# Swapping side chains on a minibinder for an ABM domain-containing protein

The target is an ABM domain-containing protein from Sphingomonadales.

Target sequence: MIAVIMHFRTKPDKTERFVELATQLQADVRANEPDTLHFQILRSPEDPNVFAFYETFRDRAAQKAHAQMPYHVAMSDEGWSCIDGDVDIRSFDLLGEPHVKGVHA

Starting binder: GPFALLSDPALKELLAARRKRYSGSPLIGALITELQRLVALARVAFEDEDDDDRAREYLQQVARVYSALERAVEEEEARR

Predicted structure:
């Protein structure tokens, strides 16, 4: 199980547009990617222009598949245009046994 | 997630069009060149080498350059 946390700031004048893009992506991922186990956009309570993506994948193949989804690729240019400056992207393995929610029977 | 930019076939065409449209700006040209270089490095690390740490490091630099490019384009358009 791989977790990725992306933390970043949006340009103030593009924050509303970013929220639209990110919430649509969240809906598309949840509907179409059973091996993207968690996908959640997060917003800072302290700064309305600070966000994080919390993402977990079954494995590296799921992570690569997520990166190649047409709805994700199609919005990626505009999504990145909303980001102001640096991003912080960190990957983690789960400690111990993989924890999987929504495993198919 | 951030890796979708690496799979965007339109990005190359977008950057080529911007290089042509803003050919009078050495800053924009340099930012486009740097962005293309970083994206290529990130893609190799992510897709070919399975080196997620290196791919993330390059993508963090991509974000910085992408933001600077967007700002430079906006400033140039404001002058026209």
């Amino acid at each position: 199980m791989i977790a990725v946390i992306m933390h970043f700031r949006t340009k103030p004048d593009k924050t509303e547009r970013f929220v639209e893009l990110a919430t649509q992506l969240q809906a598309d991922v949840r509907a179409n990617e059973p091996d993207t186990l968690h996908f959640q956009i997060l917003r800072s309570p302290e700064d309305p222009n600070v966000f994080a993506f919390y993402e977990t994948f079954r494995d590296r193949a799921a992570q690569k598949a997520h990166a190649q989804m047409p709805y994700h690729v199609a919005m990626s240019d505009e999504g990145w245009s909303c980001i102001d400056g640096d991003v912080d992207i960190r990957s983690f393995d789960l400690l111990g046994e993989p924890h999987v929610k929504g495993v198919h029977a | 997630g951030p890796f979708a930019l690496l799979s965007d076939p339109a990005l190359k065409e977008l950057l080529a069009a911007r290089r042509k449209r803003y050919s009078g700006s050495p800053l924009i040209g340099a930012l486009i060149t740097e962005l293309q270089r970083l994206v290529a490095l990130a893609r190799v690390a992510f897709e070919d080498e399975d080196d997620d740490d290196r791919a993330r490091e390059y993508l963090q630099q991509v974000a910085r350059v992408y933001s600077a490019l967007e700002r430079a384009v906006e400033e140039e358009e404001a002058r026209r």

Every structure here is modeled, and every verdict on binding is a prediction drawn from the modeled interface, not a measurement.

## Helix 4 and the binder's N-terminal helix

What happens when the starting binder receives R56A and L59M, both in helix 4?

Prediction: binding is greatly improved. A56 gives up arginine's hydrogen bond to the backbone of target I89 but still touches that residue, while M59 takes over leucine's contact with target W80. Flexible methionine may fit the tryptophan better, or the long arginine may have been awkward here; the pair cannot tell us which. This variant becomes the parent, the running best on which further swaps are made.

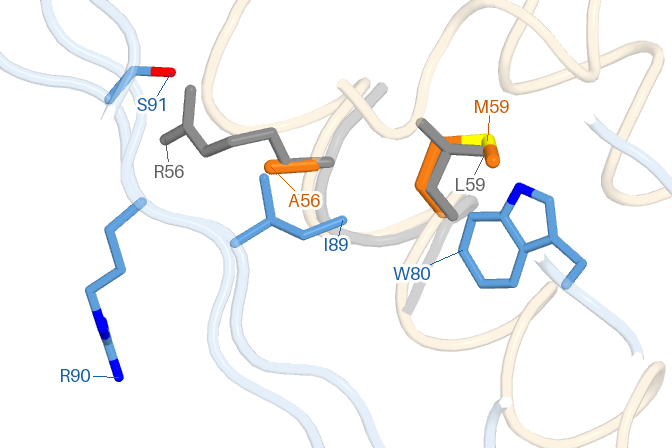
R56A and L59M beside target W80 and I89, with old side chains gray, new ones orange and target residues blue. The close-ups each come from a single predicted structure, whose polar contacts are dashed; a bond that most other predictions lack is treated as absent in the text.

How does the parent respond to L5R in helix 1 with E74Q in helix 4?

Prediction: binding is sharply reduced. R5 retains leucine's contact with target W80 and adds a salt bridge to target D77. Q74 loses a marginal contact with target K11, and binder S67 loses its hydrogen bond to target G85. Placing a charge against the tryptophan may cost more than the salt bridge repays, though neither swap is tested alone. Both are dropped.

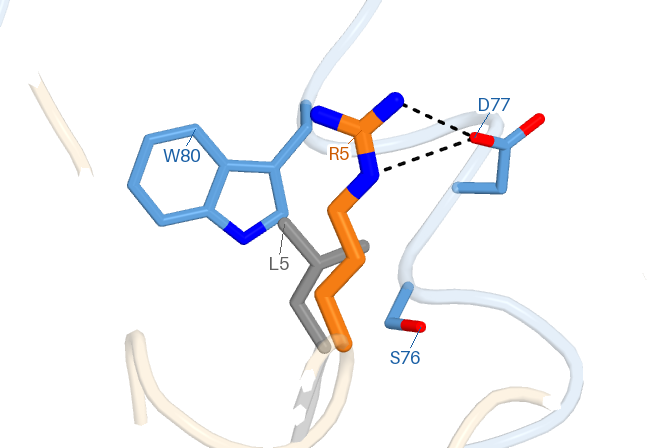
L5R near target S76, D77 and W80.

What does P2V do on its own at the start of helix 1?

Prediction: it reduces binding, so proline stays. Both side chains nestle against target M6, W80 and I89, and the contacts do not explain the difference. Proline's rigid ring may help position binder G1, whose backbone hydrogen-bonds to target E55, H66 and H72.

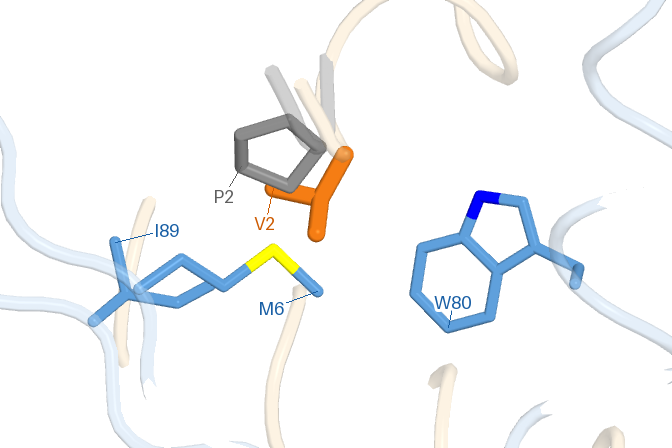
P2V among target M6, W80 and I89.

## Around the binder's loops and helix 3

What follows from two glutamines, D8Q in the loop after helix 1 and F46Q in helix 3?

Prediction: binding is greatly reduced, and the parent stands. In the parent, D8 touches target V73 and sits near the like-charged target D77, while F46 lies across target Q63, K64 and A67. The variant cannot be placed reliably on the target, so its contacts are unknown.

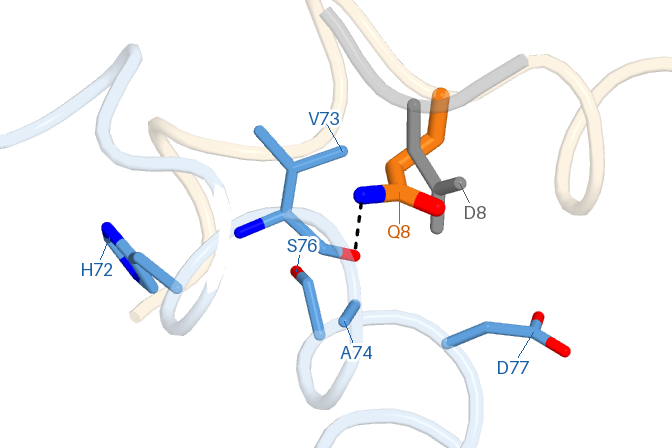
D8Q with target V73, S76 and D77.

And if F46Q is paired with A56I in helix 4?

Prediction: binding is again much reduced, and neither swap is kept. Without a dependable model of the complex, we cannot say whether I56 preserves alanine's contact with target I89. Suspicion falls on F46Q, which this variant shares with the previous one: a polar amide is probably a poor substitute for a broad aromatic face.

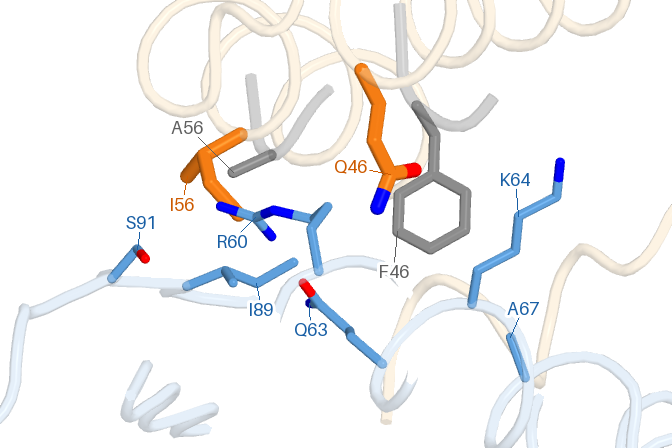
F46Q and A56I with target Q63, K64, A67 and I89.

How does D50S, in the loop before helix 4, fare alongside E70R within that helix?

Prediction: a large reduction in binding rules the pair out. D50 rests against target R60 and forms a salt bridge with target K64, whereas the shorter serine hardly reaches either. R70 makes firmer contact with target S81 than glutamate does, but brings a positive charge close to target K11. Either the lost attraction or the new repulsion could be responsible.

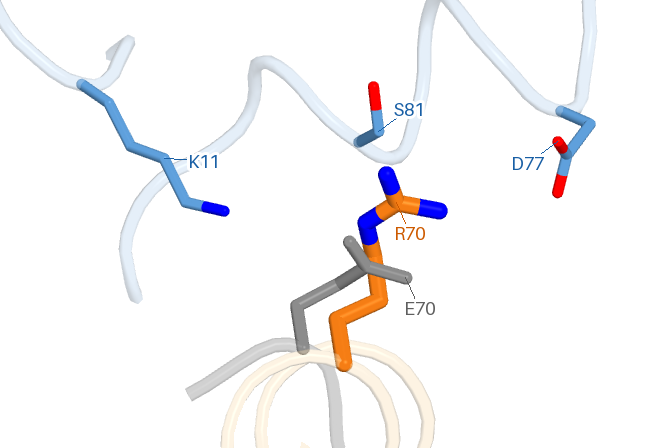
E70R near target K11, D77 and S81.

What is the effect of D52L, at the start of helix 4?

Prediction: binding is improved, and L52 joins the parent. Aspartate forms a salt bridge with target R60 and touches target S91; leucine lies against both and also reaches target Q63. Long polar side chains have hydrocarbon stems, and covering these appears to be worth more here than the charge pair.

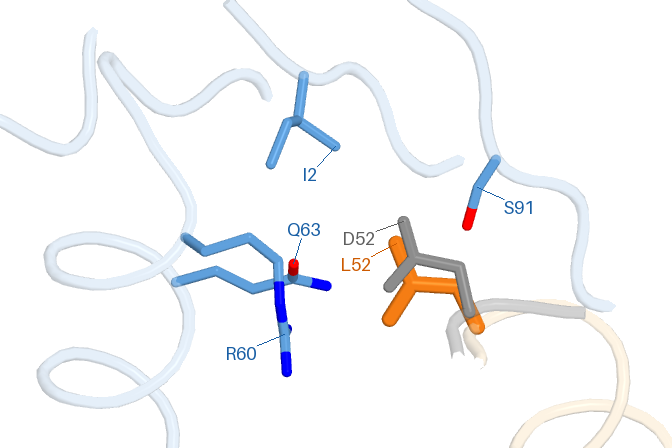
D52L beside target R60, Q63 and S91.

What about the same swap in the adjoining loop, D50L?

Prediction: binding is strongly reduced, so D50 remains. In this parent the aspartate forms salt bridges with both target R60 and K64, while leucine only grazes R60. Binder E47 also loses its backbone hydrogen bond to target K64. Unlike position 52, this loop site seems to need a polar partner for the target's basic groups.

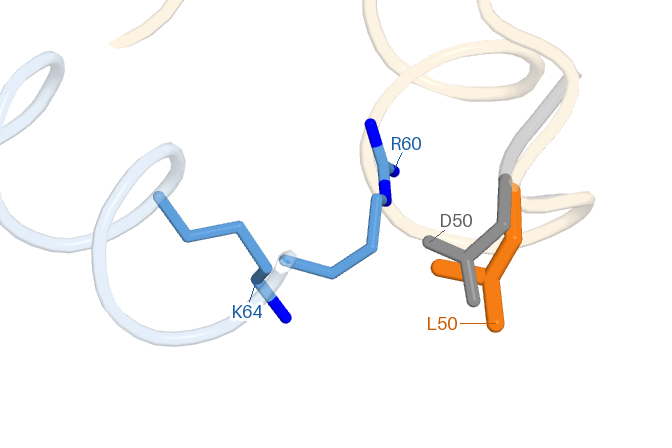
D50L facing target R60 and K64.

## Around target H72 to D77 and the I89 strand

Where do A4L in helix 1 and L52M in helix 4 leave the design?

Prediction: they leave it with greatly reduced binding, and both are discarded. A4 fits against target A67, H72 and V73; leucine keeps only H72 of these and reaches target S76. M52 holds on to target R60 and Q63 but exchanges S91 for K64. Leucine may be too bulky for alanine's niche, although the methionine could share the blame.

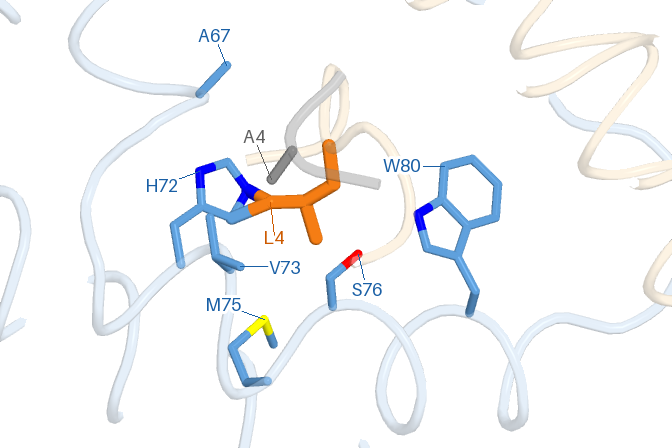
A4L with target A67, H72, V73 and S76.

What comes of combining the loop swap D8S with A56I in helix 4?

Prediction: the pair improves binding and is carried forward. Serine gives up contact with target V73, but replaces a likely repulsion from target D77 with a hydrogen bond to it. The backbone of binder L11 also bonds to D77. I56 touches target I89, as alanine does, with a larger nonpolar side chain. Credit cannot be divided, but since I56 is acceptable here, F46Q looks more likely to have caused the earlier loss.

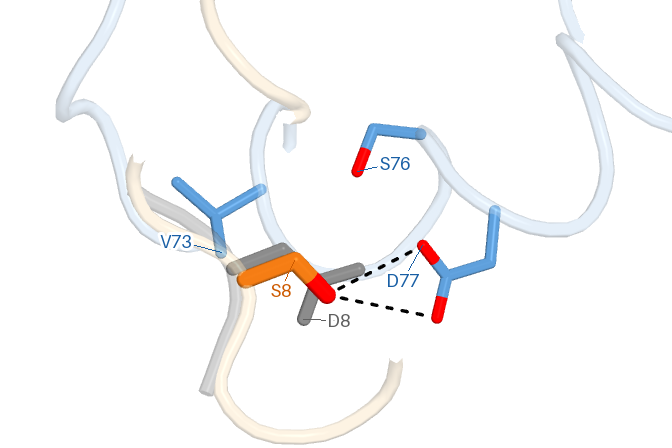
D8S near target V73, S76 and D77.

Does A10L in helix 2 make a difference?

Prediction: binding is essentially unchanged, and the parent keeps alanine. Either residue merely brushes target D77, so the extra hydrocarbon apparently finds nothing useful to cover.

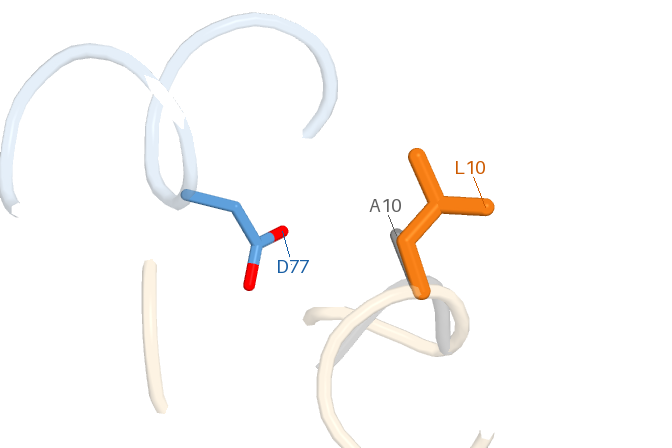
A10L beside target D77.

How do F46D in helix 3 and I56L in helix 4 compare with the parent?

Prediction: binding is severely reduced, and neither is adopted. D46 keeps a backbone hydrogen bond to target R60 and adds a salt bridge to it, but the ring's contacts with target Q63, K64 and A67 vanish. Binder A4, E47 and L52 each lose a contact with that same stretch. L56 still touches target I89 and extends to R90 and S91, which makes the missing ring the likelier cause.

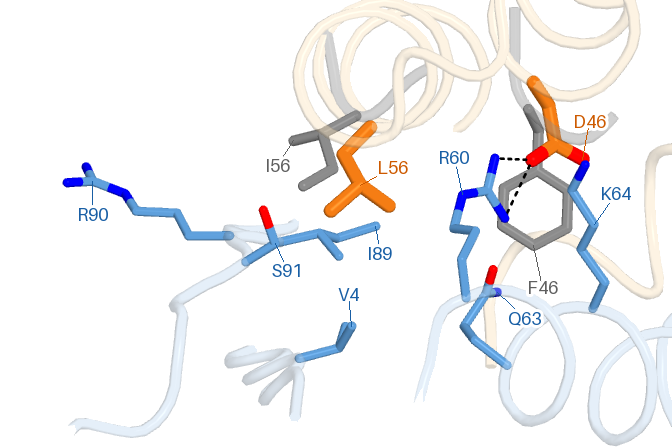
F46D and I56L with target R60, Q63, K64 and I89.

## Target K11 and the helices bearing D77 and K64

What happens with L14R in helix 2 and E70D in helix 4?

Prediction: improved binding makes this variant the parent. L14 has no lasting contact with the target, whereas R14 forms a salt bridge with target D77. D70 preserves glutamate's salt bridge to target K11 on a shorter side chain. Binder Y66 gains hydrogen bonds to target D77 and the backbone of S81, while binder S8 and L11 lose theirs to D77. The new charge pair may drive the gain, but neither swap is isolated.

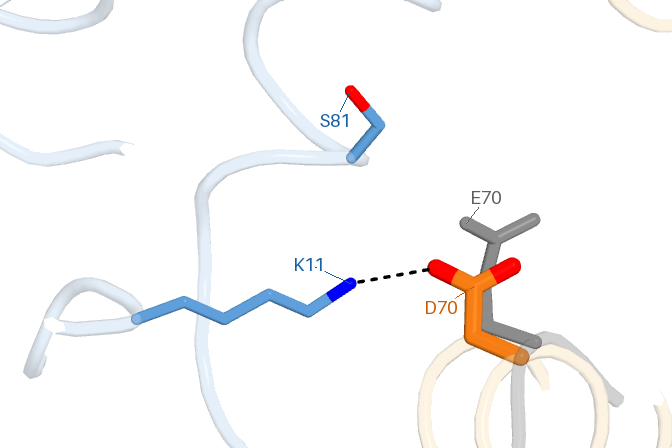
E70D near target K11 and S81.

What if F46D comes with A4T in helix 1?

Prediction: binding is reduced, and the parent is retained. Threonine keeps alanine's contacts with target A67, H72 and V73 and adds a hydrogen bond to H72. D46 again trades broad aromatic contact for a salt bridge to target R60. Every variant lacking F46 has fared worse, which suggests the ring matters, though it is never replaced alone.

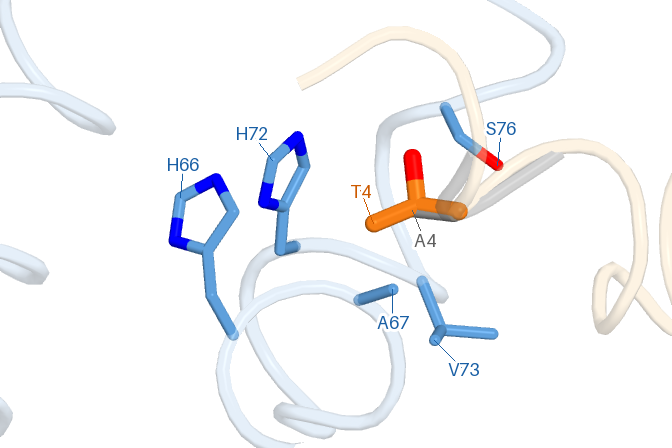
A4T among target A67, H72 and V73.

How does the binder take to L5H in helix 1 and E47W in helix 3?

Prediction: these swaps reduce binding and are set aside. Like leucine, H5 touches target S76, D77 and W80, and it adds a hydrogen bond to D77. W47 lies against target K64, A67 and Q68, but the hydrogen bonds from E47 to K64 and Q68 disappear. That loss may be the cause, or position 5 may prefer a nonpolar residue, as the L5R variant also suggests.

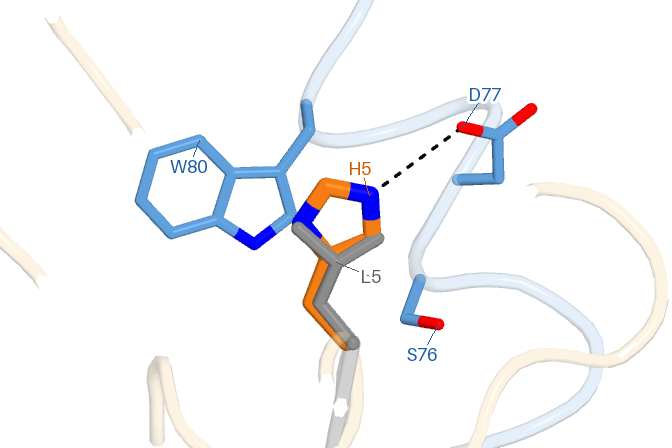
L5H beside target S76, D77 and W80.

What results from D50N in the loop together with R71K in helix 4?

Prediction: binding stays about the same, and the parent is left as it is. Asparagine replaces the salt bridges to target R60 and K64 with a hydrogen bond to K64. K71 loses only a faint contact with target D84. Taken with the serine and leucine variants, this suggests that position 50 needs a polar group that reaches K64, though not necessarily a full charge.

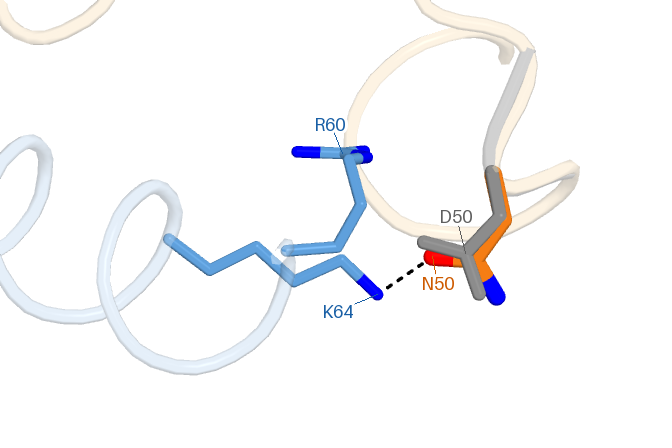
D50N facing target R60 and K64.

## The interface as a whole

The best design is the variant that adds L14R and E70D. It differs from the start by D8S, L14R, D52L, R56I, L59M and E70D, and its predicted binding is greatly improved.

Final binder: GPFALLSSPALKERLAARRKRYSGSPLIGALITELQRLVALARVAFEDEDDLDRAIEYMQQVARVYSALDRAVEEEEARR

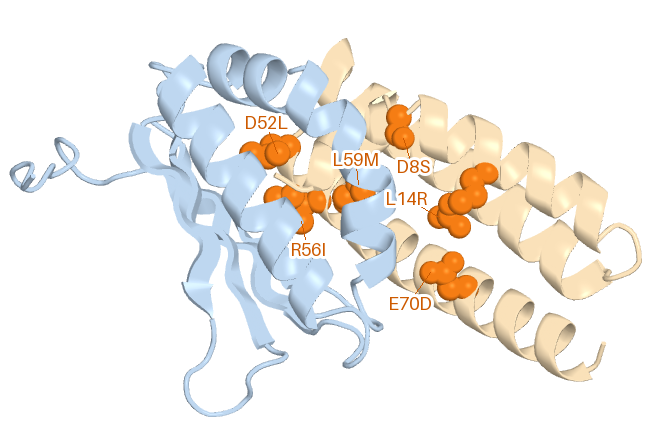
The final complex, with the target pale blue, the binder pale orange and side chains that differ from the start as orange spheres.

The predictions favor nonpolar side chains over the target patch formed by M6, W80 and I89: proline at binder position 2, leucine at 5, isoleucine at 56 and methionine at 59. Along the target helix from R60 to A67, they favor aromatic F46, flanked by leucine at 52 and a small residue at 4. Of these preferences, only those at 2 and 52 rest on single swaps. Binder G1, A63, Y66 and S67 also make contacts but are untested.

Around this core, the predictions favor matched polar partners: aspartate or asparagine at binder 50 for target K64, glutamate at 47 for target Q68, an acid at 70 for target K11, and arginine at 14 with a neutral serine at 8 near target D77. They argue against leucine at 50, bulk at 4, polar residues at 5 and like charges facing each other. They also warn against giving up a well-fitted nonpolar side chain to gain a salt bridge, since the variants that do so at 5 or 46 all have reduced predicted binding.